Reshaping a nanobody against the kinase RsbW

The starting design is a 119-residue nanobody set against a largely helical face of the serine/threonine-protein kinase RsbW from Umezawaea. All structures and binding effects described here are inferred by computation, and none has been observed.

Target sequence: MGTPEQGPATTTDLDIRVPAGPAHLSSIRIATSGMAQSAAFDSDTVAELVLAVDEACSLLIRRASEGARLTCHFAVAHHVLLFRAQVSSPSTWVPKTTSFCWRVISSLADSASTMVDADGMLHIELRRREATLL

Starting nanobody: QVQLQESGGGLVQAGGSLRLSCAASGITIDDLLLAWYRQTPGKQRERIAIISISGLTVYVDSVKGRFTISRDDAKNTMYLQMNSLIPEDTAVYYCNLFDWFSPDAEAFWGRGTQVTVSS

Co-folded model of the target and the binder:
């Protein structure tokens, strides 16, 4: 259950680790839907977040090293969702900056970034936050 | 270098159907997020359908159940099947594609294809 963002700062976290392959995308979609609903996003926004997370995970899987595991982390609060995922990747084409503009994702999330860390892990992070003060 | 060519528009009576196509060249679409937009004069371009690389779709309420976005990565083409058309669907339709790894890249737009629905 999500809690109000402005009261005591309470978040609900979920970690998922699966083999980096398409067989587990349905489980990630279900988890995303549940976490987004617990953050009180409306149904259209839940669908957008499921699509965004699914796209991010699909991309990571396509770039994953053989035998790699996909690690996903969700953190949610009222009208806030943070998502992070990572996979070991042999590809280093992605610049070693901490972020770049994700034009397609900005229609689905308010911020997103990718990076490759010193250990060769490819990371994707995205965030959706909406004001709720009515 | 990247070119998008929309086709399949035209004049159709209310209740009719059209199938729009968007052929891409200069880029392969199989790693890309794909979308259809429409625009009426004096209004902002509206994203009406989006399809992920895994085939997951999202639609705006005004087209849910009537329009279906699809992709054929082997033909480097995406489609929009439009059924049960109403006059409010009259617009220029654009496809768009987005590359996860092109920071700050502008969205690529074609000339669009006109759809006119008469009552």

Residues are numbered sequentially along each chain, without antibody numbering. The binder's CDR2 lies along the target helix bearing Leu51, Asp54 and Glu55, and CDR1 reaches the target's Arg62. CDR3 rests against the target's Leu59, Trp93 and Ile105, while framework residues Arg47 and Lys64 form salt bridges with the target's Glu48 and Asp44.

1. The first mutant changes CDR2 threonine 57 to leucine and valine 58 to isoleucine. Thr57 grazes the target's Leu51, and Val58 rests on its Ala47, Glu48 and Leu51. Do these replacements raise predicted affinity? Prediction: no, they greatly reduce it. No reliable pose emerges. Added bulk may crowd the helix, though neither replacement can be blamed alone.

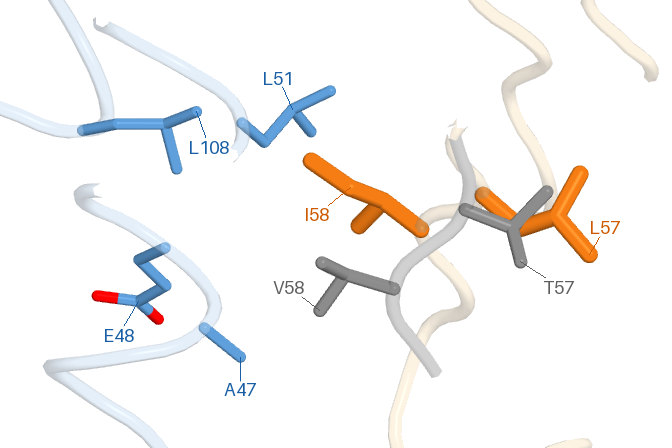
Threonine 57 to leucine and valine 58 to isoleucine near the target's Ala47, Glu48 and Leu51, with old side chains gray, new ones orange and target residues blue. Each close-up shows one of several predicted models, with close polar atoms joined by dashes; only those that persist from model to model count as bonds in the text.

2. In CDR3, tryptophan 100 goes to isoleucine and aspartate 104 to tyrosine. Trp100 lies against the target's Glu55, Leu59, Ile105 and Ile124, and the backbone of Asp104 hydrogen-bonds to the target's Arg103. Is this mutant expected to bind more tightly than the best design so far? Prediction: no, far less tightly. Its placement is uncertain. Isoleucine probably cannot cover the same surface as the broad indole ring, but the tyrosine may also contribute.

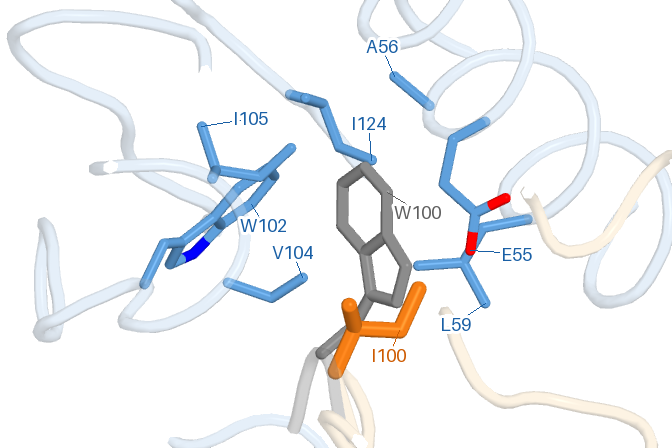
Tryptophan 100 to isoleucine, laid onto the earlier pose beside the target's Glu55, Leu59 and Ile105.

3. With the same contacts at stake, the binder's tryptophan 100 goes to tyrosine and aspartate 104 to tryptophan. Does this pair do anything to modelled binding? Prediction: yes, it weakens it severely. The complex cannot be placed with confidence. An aromatic ring at position 100 may not suffice, although the bulky newcomer at 104 clouds that reading.

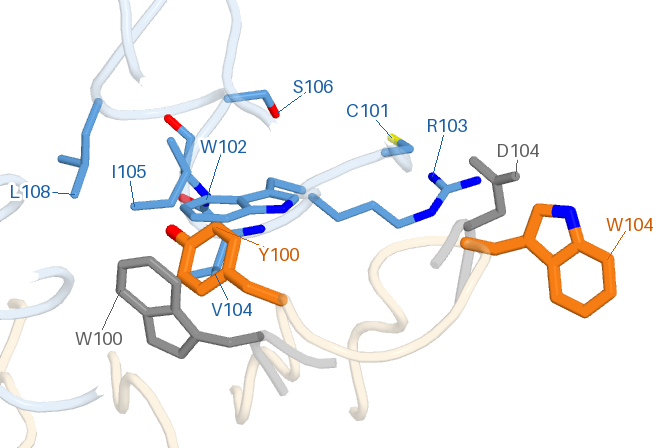
Tryptophan 100 to tyrosine and aspartate 104 to tryptophan, laid onto the earlier pose near the target's Arg103, Val104 and Ile105.

4. Now the only replacement is tryptophan 100 to phenylalanine, at the CDR3 contact with the target's Glu55, Leu59, Ile105 and Ile124. Does it bring a computed gain in affinity? Prediction: no, affinity falls sharply. There is again no dependable pose, and this time position 100 alone is responsible. The site seems to need the indole's size, or perhaps its ability to donate a hydrogen bond.

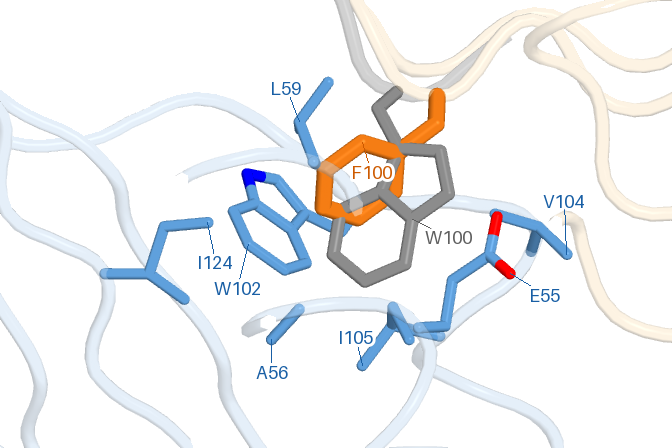
Tryptophan 100 to phenylalanine, laid onto the earlier pose among the target's Glu55, Leu59, Ile105 and Ile124.

5. In CDR2, serine 54, which hydrogen-bonds to the target's Asp54, goes to tyrosine. Should this mutant hold the target more tightly than the best design so far? Prediction: no, much less tightly. No convincing arrangement is found. Tyrosine keeps a hydroxyl but carries it on a long ring, probably too large for this spot.

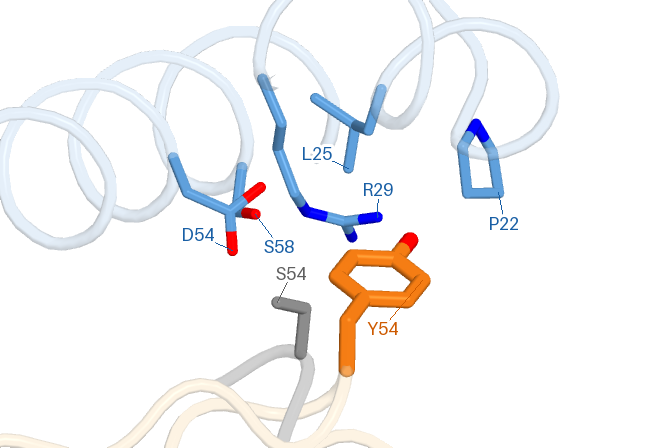
Serine 54 to tyrosine near the target's Leu25, Arg29 and Asp54.

6. CDR1 leucine 33, which touches the target's Glu55 and Val104, goes to isoleucine. Does swapping isomers affect predicted binding at all? Prediction: yes, it weakens it greatly. The pose becomes unreliable. Since size and hydrophobicity hardly change, branching closer to the backbone may spoil the fit or the shape of the loop.

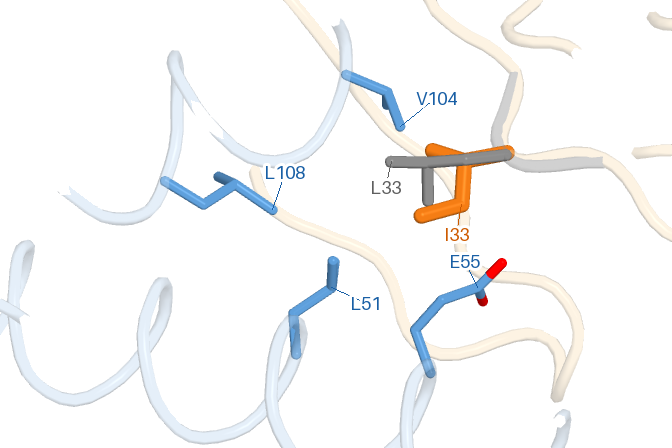
Leucine 33 to isoleucine, laid onto the earlier pose near the target's Glu55 and Val104.

7. This mutant takes CDR3 tryptophan 100 to serine and phenylalanine 101 to leucine. Both old rings touch the target's Leu59, and Phe101 also meets its Arg63, Trp93 and Val94. Is a gain in affinity expected? Prediction: no, a large loss. The model settles on no trustworthy pose. Losing the tryptophan could account for this, so little is learned about leucine at 101.

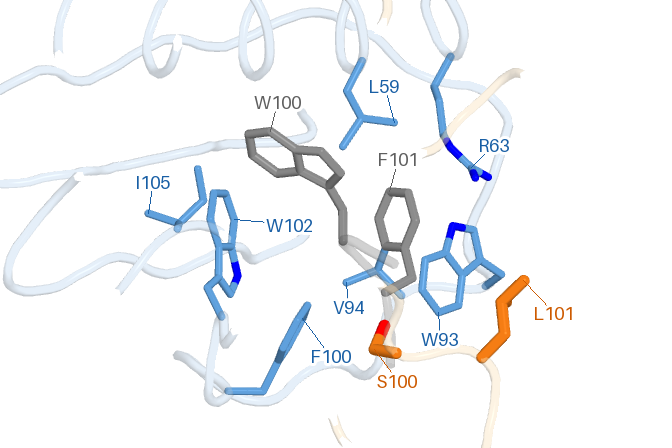
Tryptophan 100 to serine and phenylalanine 101 to leucine, laid onto the earlier pose near the target's Leu59, Trp93 and Ile105.

8. Next comes phenylalanine 101 to tyrosine alone, where CDR3 meets the target's Leu59, Arg63, Trp93 and Val94. Is modelled binding tighter than in the best design so far? Prediction: no, it is far looser. No clear docking position remains. The added hydroxyl may lack room or a polar partner in this mostly hydrophobic niche.

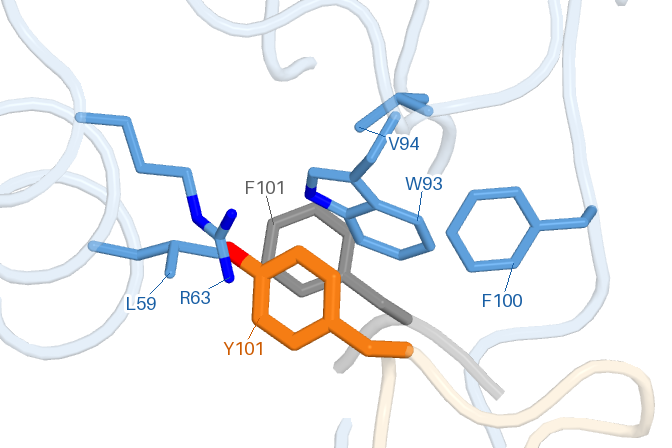
Phenylalanine 101 to tyrosine, laid onto the earlier pose beside the target's Leu59, Arg63, Trp93 and Val94.

9. In CDR2, serine 52 goes to asparagine and serine 54 to glycine. Ser52 rests on the target's Leu51 and Glu55, while Ser54 hydrogen-bonds to the target's Asp54. Does the pair alter computed binding? Prediction: yes, it strengthens it greatly, and both replacements are carried forward. Asn52 keeps the Leu51 contact and takes over the bond to Asp54, while Gly54 only brushes the target's Arg29 and Asp54. The pose shifts, bringing the binder's Trp100 onto the target's Pro95 and Cys101, and its Phe101 onto Arg62. The binder's Arg47 loses its salt bridge, and its Asp30 and Ile53 lose backbone hydrogen bonds. Better seating of CDR3 may outweigh those losses, but the credit cannot be divided between the replacements.

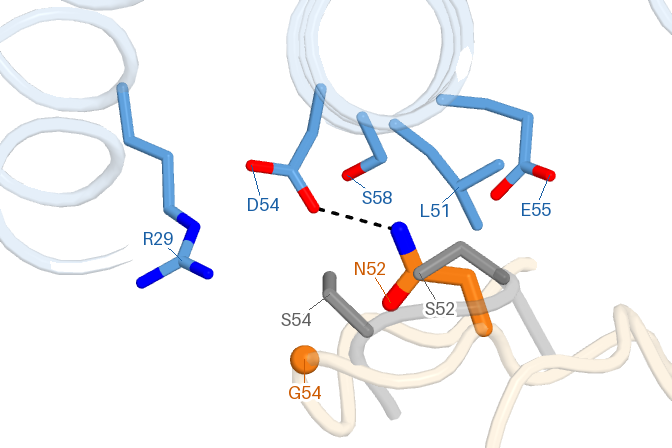
Serine 52 to asparagine and serine 54 to glycine beside the target's Arg29, Leu51, Asp54 and Glu55.

10. The new CDR2 glycine 54, in slight contact with the target's Arg29 and Asp54, goes to isoleucine. Is this predicted to be an affinity-raising replacement? Prediction: no, affinity drops steeply. The binder finds no secure placement. As with tyrosine, a bulky side chain appears unsuited to the space beside these charged residues.

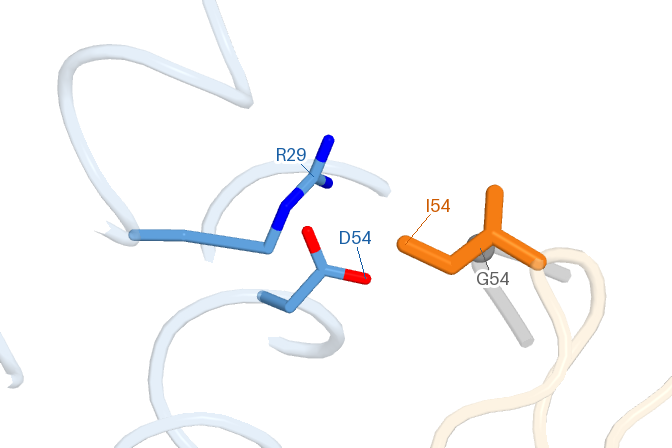
Glycine 54 to isoleucine near the target's Arg29 and Asp54.

11. Here CDR2 isoleucine 50 goes to valine and CDR3 alanine 105 to aspartate. Ile50 now only skims the target's Leu51 and Val104, and Ala105 its Ser99, Phe100 and Cys101. Is the mutant expected to bind more tightly than the best design so far? Prediction: no, far less tightly. Val50 keeps the same faint contacts, and Asp105 keeps those with Ser99 and Phe100. Such small differences do not explain the loss.

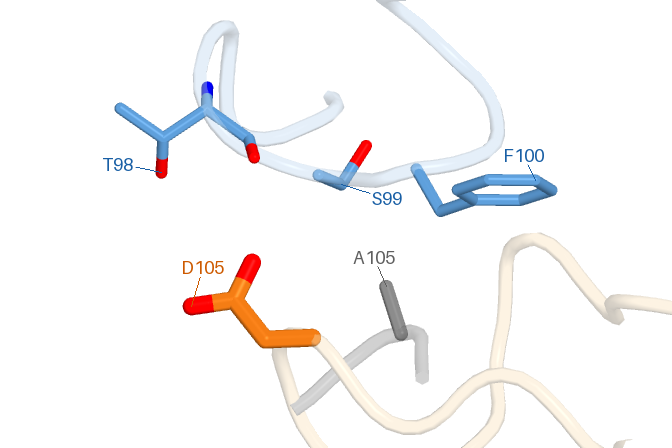
Alanine 105 to aspartate near the target's Ser99 and Phe100, with the old binder laid onto the new pose.

12. This mutant changes CDR1 aspartate 31 to tyrosine and CDR2 glycine 54 to serine. Asp31 forms a salt bridge with the target's Arg62, and Gly54 lies lightly against its Arg29 and Asp54. Does predicted binding change at all? Prediction: yes, it strengthens, and both replacements stay. Tyr31 leans on Arg62 without the salt bridge, and Ser54 hydrogen-bonds to Arg29 and Asp54. A small hydroxyl that both donates and accepts hydrogen bonds plausibly suits that charged pair, though the tyrosine's share of the gain is unknown.

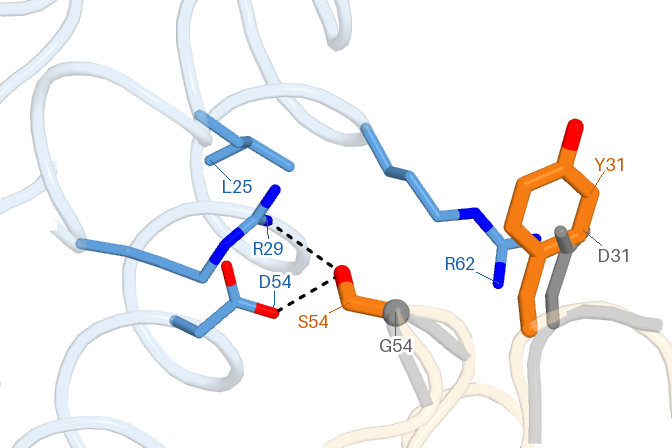
Aspartate 31 to tyrosine and glycine 54 to serine with the target's Arg29, Asp54 and Arg62.

13. CDR2 valine 58, which sits on the target's Glu48 and Leu51, goes to aspartate. Does computed affinity rise? Prediction: no, it falls. Asp58 puts a negative charge close to Glu48, and the binder's framework residues Tyr37 and Trp109 lose contact with the target's Phe100. Repulsion and lost hydrophobic packing are the likely costs.

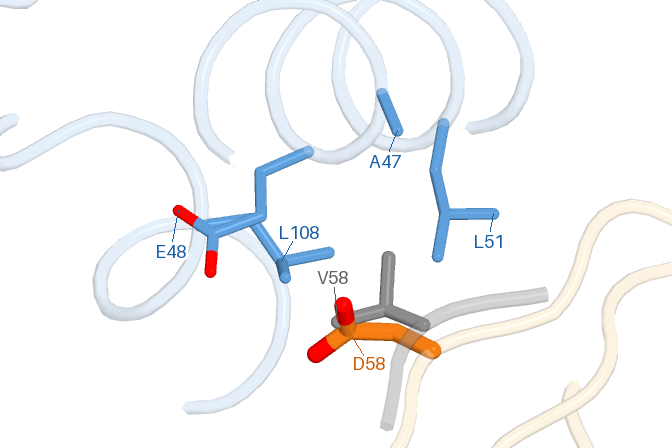
Valine 58 to aspartate beside the target's Ala47, Glu48 and Leu51.

14. CDR3 phenylalanine 98, which presses on the target's Phe100, Cys101 and Val104, goes to leucine. Should this mutant bind more tightly than the best design so far? Prediction: yes, more tightly, and the leucine is kept. Leu98 holds the same partners, and the binder's Val58 gains a contact with the target's Ala47. The smaller hydrophobic side chain may let the two surfaces settle closer together.

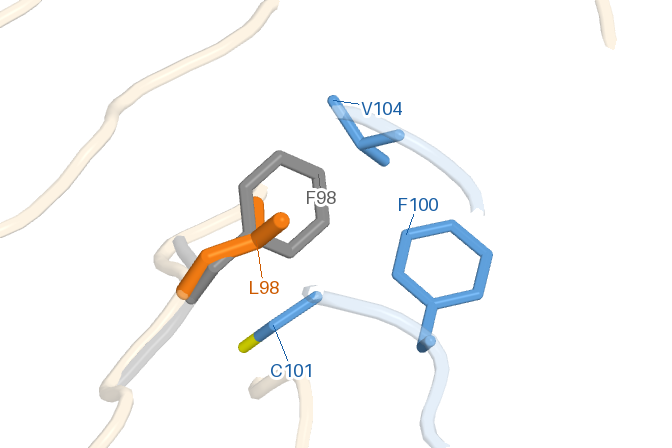
Phenylalanine 98 to leucine against the target's Phe100, Cys101 and Val104.

15. Now CDR2 asparagine 52 goes to serine and CDR3 leucine 98 to phenylalanine. Asn52 touches the target's Leu51 and bonds to its Asp54, while Leu98 meets its Phe100, Cys101 and Val104. Do these reversions matter to modelled binding? Prediction: yes, they weaken it greatly. Confidence in the pose is lost. Phe98 was compatible with a good pose while Asn52 was present, which suggests that the asparagine is an important anchor.

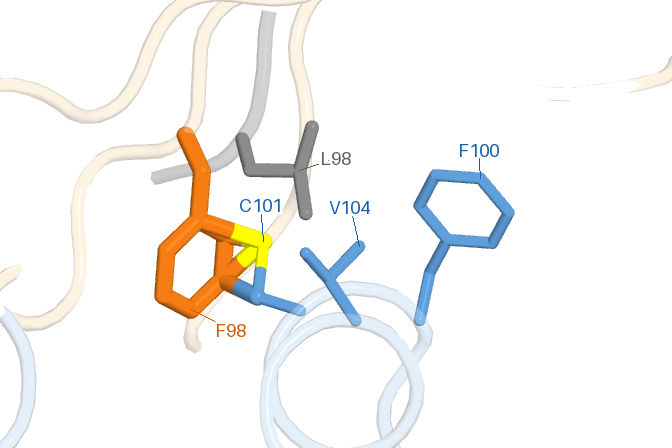
Leucine 98 to phenylalanine beside the target's Phe100, Cys101 and Val104.

16. In CDR2, leucine 56 goes to tryptophan and valine 58 to isoleucine. Leu56 nestles among the target's Arg29, Val50, Leu51 and Asp54, and Val58 covers its Ala47, Glu48 and Leu51. Is affinity predicted to improve? Prediction: no, it declines sharply. Ile58 keeps the valine's partners, but Trp56 retains only Arg29 and Val50. The large ring may fit poorly, yet Ile58 is not cleared, since it also appears in the first mutant.

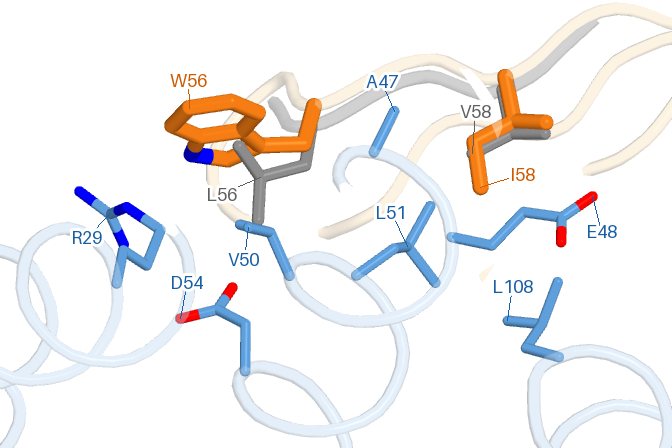
Leucine 56 to tryptophan and valine 58 to isoleucine near the target's Arg29, Glu48, Val50 and Leu51.

17. This mutant takes CDR1 leucine 33 to arginine and CDR3 phenylalanine 101 to tyrosine. Leu33 touches the target's Glu55, and Phe101 its Leu59, Arg62, Arg63 and Trp93. Is tighter binding expected than with the best design so far? Prediction: no, much weaker binding. No credible pose results. Arginine could in principle pair with Glu55, but Tyr101 was already damaging alone, so the arginine's effect is unresolved.

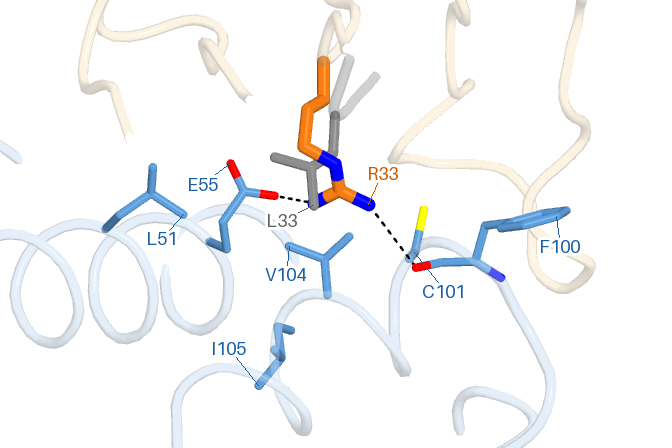
Leucine 33 to arginine near the target's Leu51, Glu55 and Val104.

The best design overall is mutant 14, with a confidently modelled interface and far better predicted binding than the start. It carries aspartate 31 to tyrosine, serine 52 to asparagine and phenylalanine 98 to leucine, with position 54 back at serine.

Final nanobody: QVQLQESGGGLVQAGGSLRLSCAASGITIDYLLLAWYRQTPGKQRERIAIINISGLTVYVDSVKGRFTISRDDAKNTMYLQMNSLIPEDTAVYYCNLLDWFSPDAEAFWGRGTQVTVSS

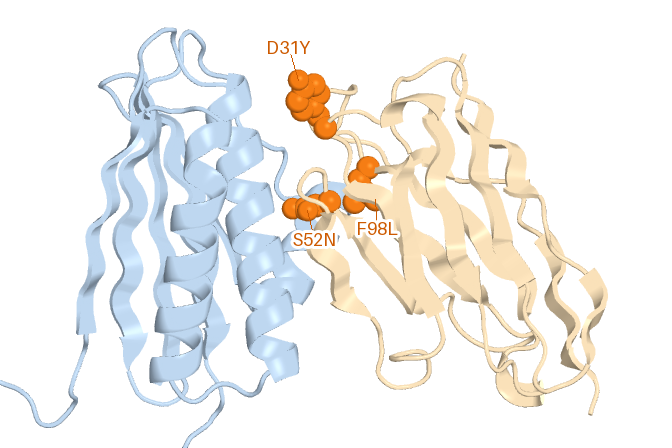
The whole final complex, with the target pale blue, the binder pale orange and side chains that differ from the start as orange spheres.

For this target, the predictions favor a hydrophobic CDR3 with precisely sized side chains. The binder's Trp100 packs among the target's Leu59, Pro95, Cys101, Trp102 and Ile105 and hydrogen-bonds to its Glu55. The binder's Phe101 lies against the target's Leu59, Arg62, Arg63 and Trp93. Leucine is preferred to phenylalanine at position 98, joining framework Tyr37 and Trp109 around the target's Phe100.

In CDR2, they favor compact polar residues, Asn52 and Ser54, facing the target's Asp54 and Arg29, with modest hydrophobic residues, Leu56 and Val58, over its Leu51. In CDR1, leucine suits position 33, while Tyr31 makes no clear contact in the final model and its value is uncertain. The predictions argue against a smaller residue at binder position 100, a hydroxyl on the ring at 101, bulk at 54, isoleucine at 33, and a negative charge at 58 beside the target's Glu48.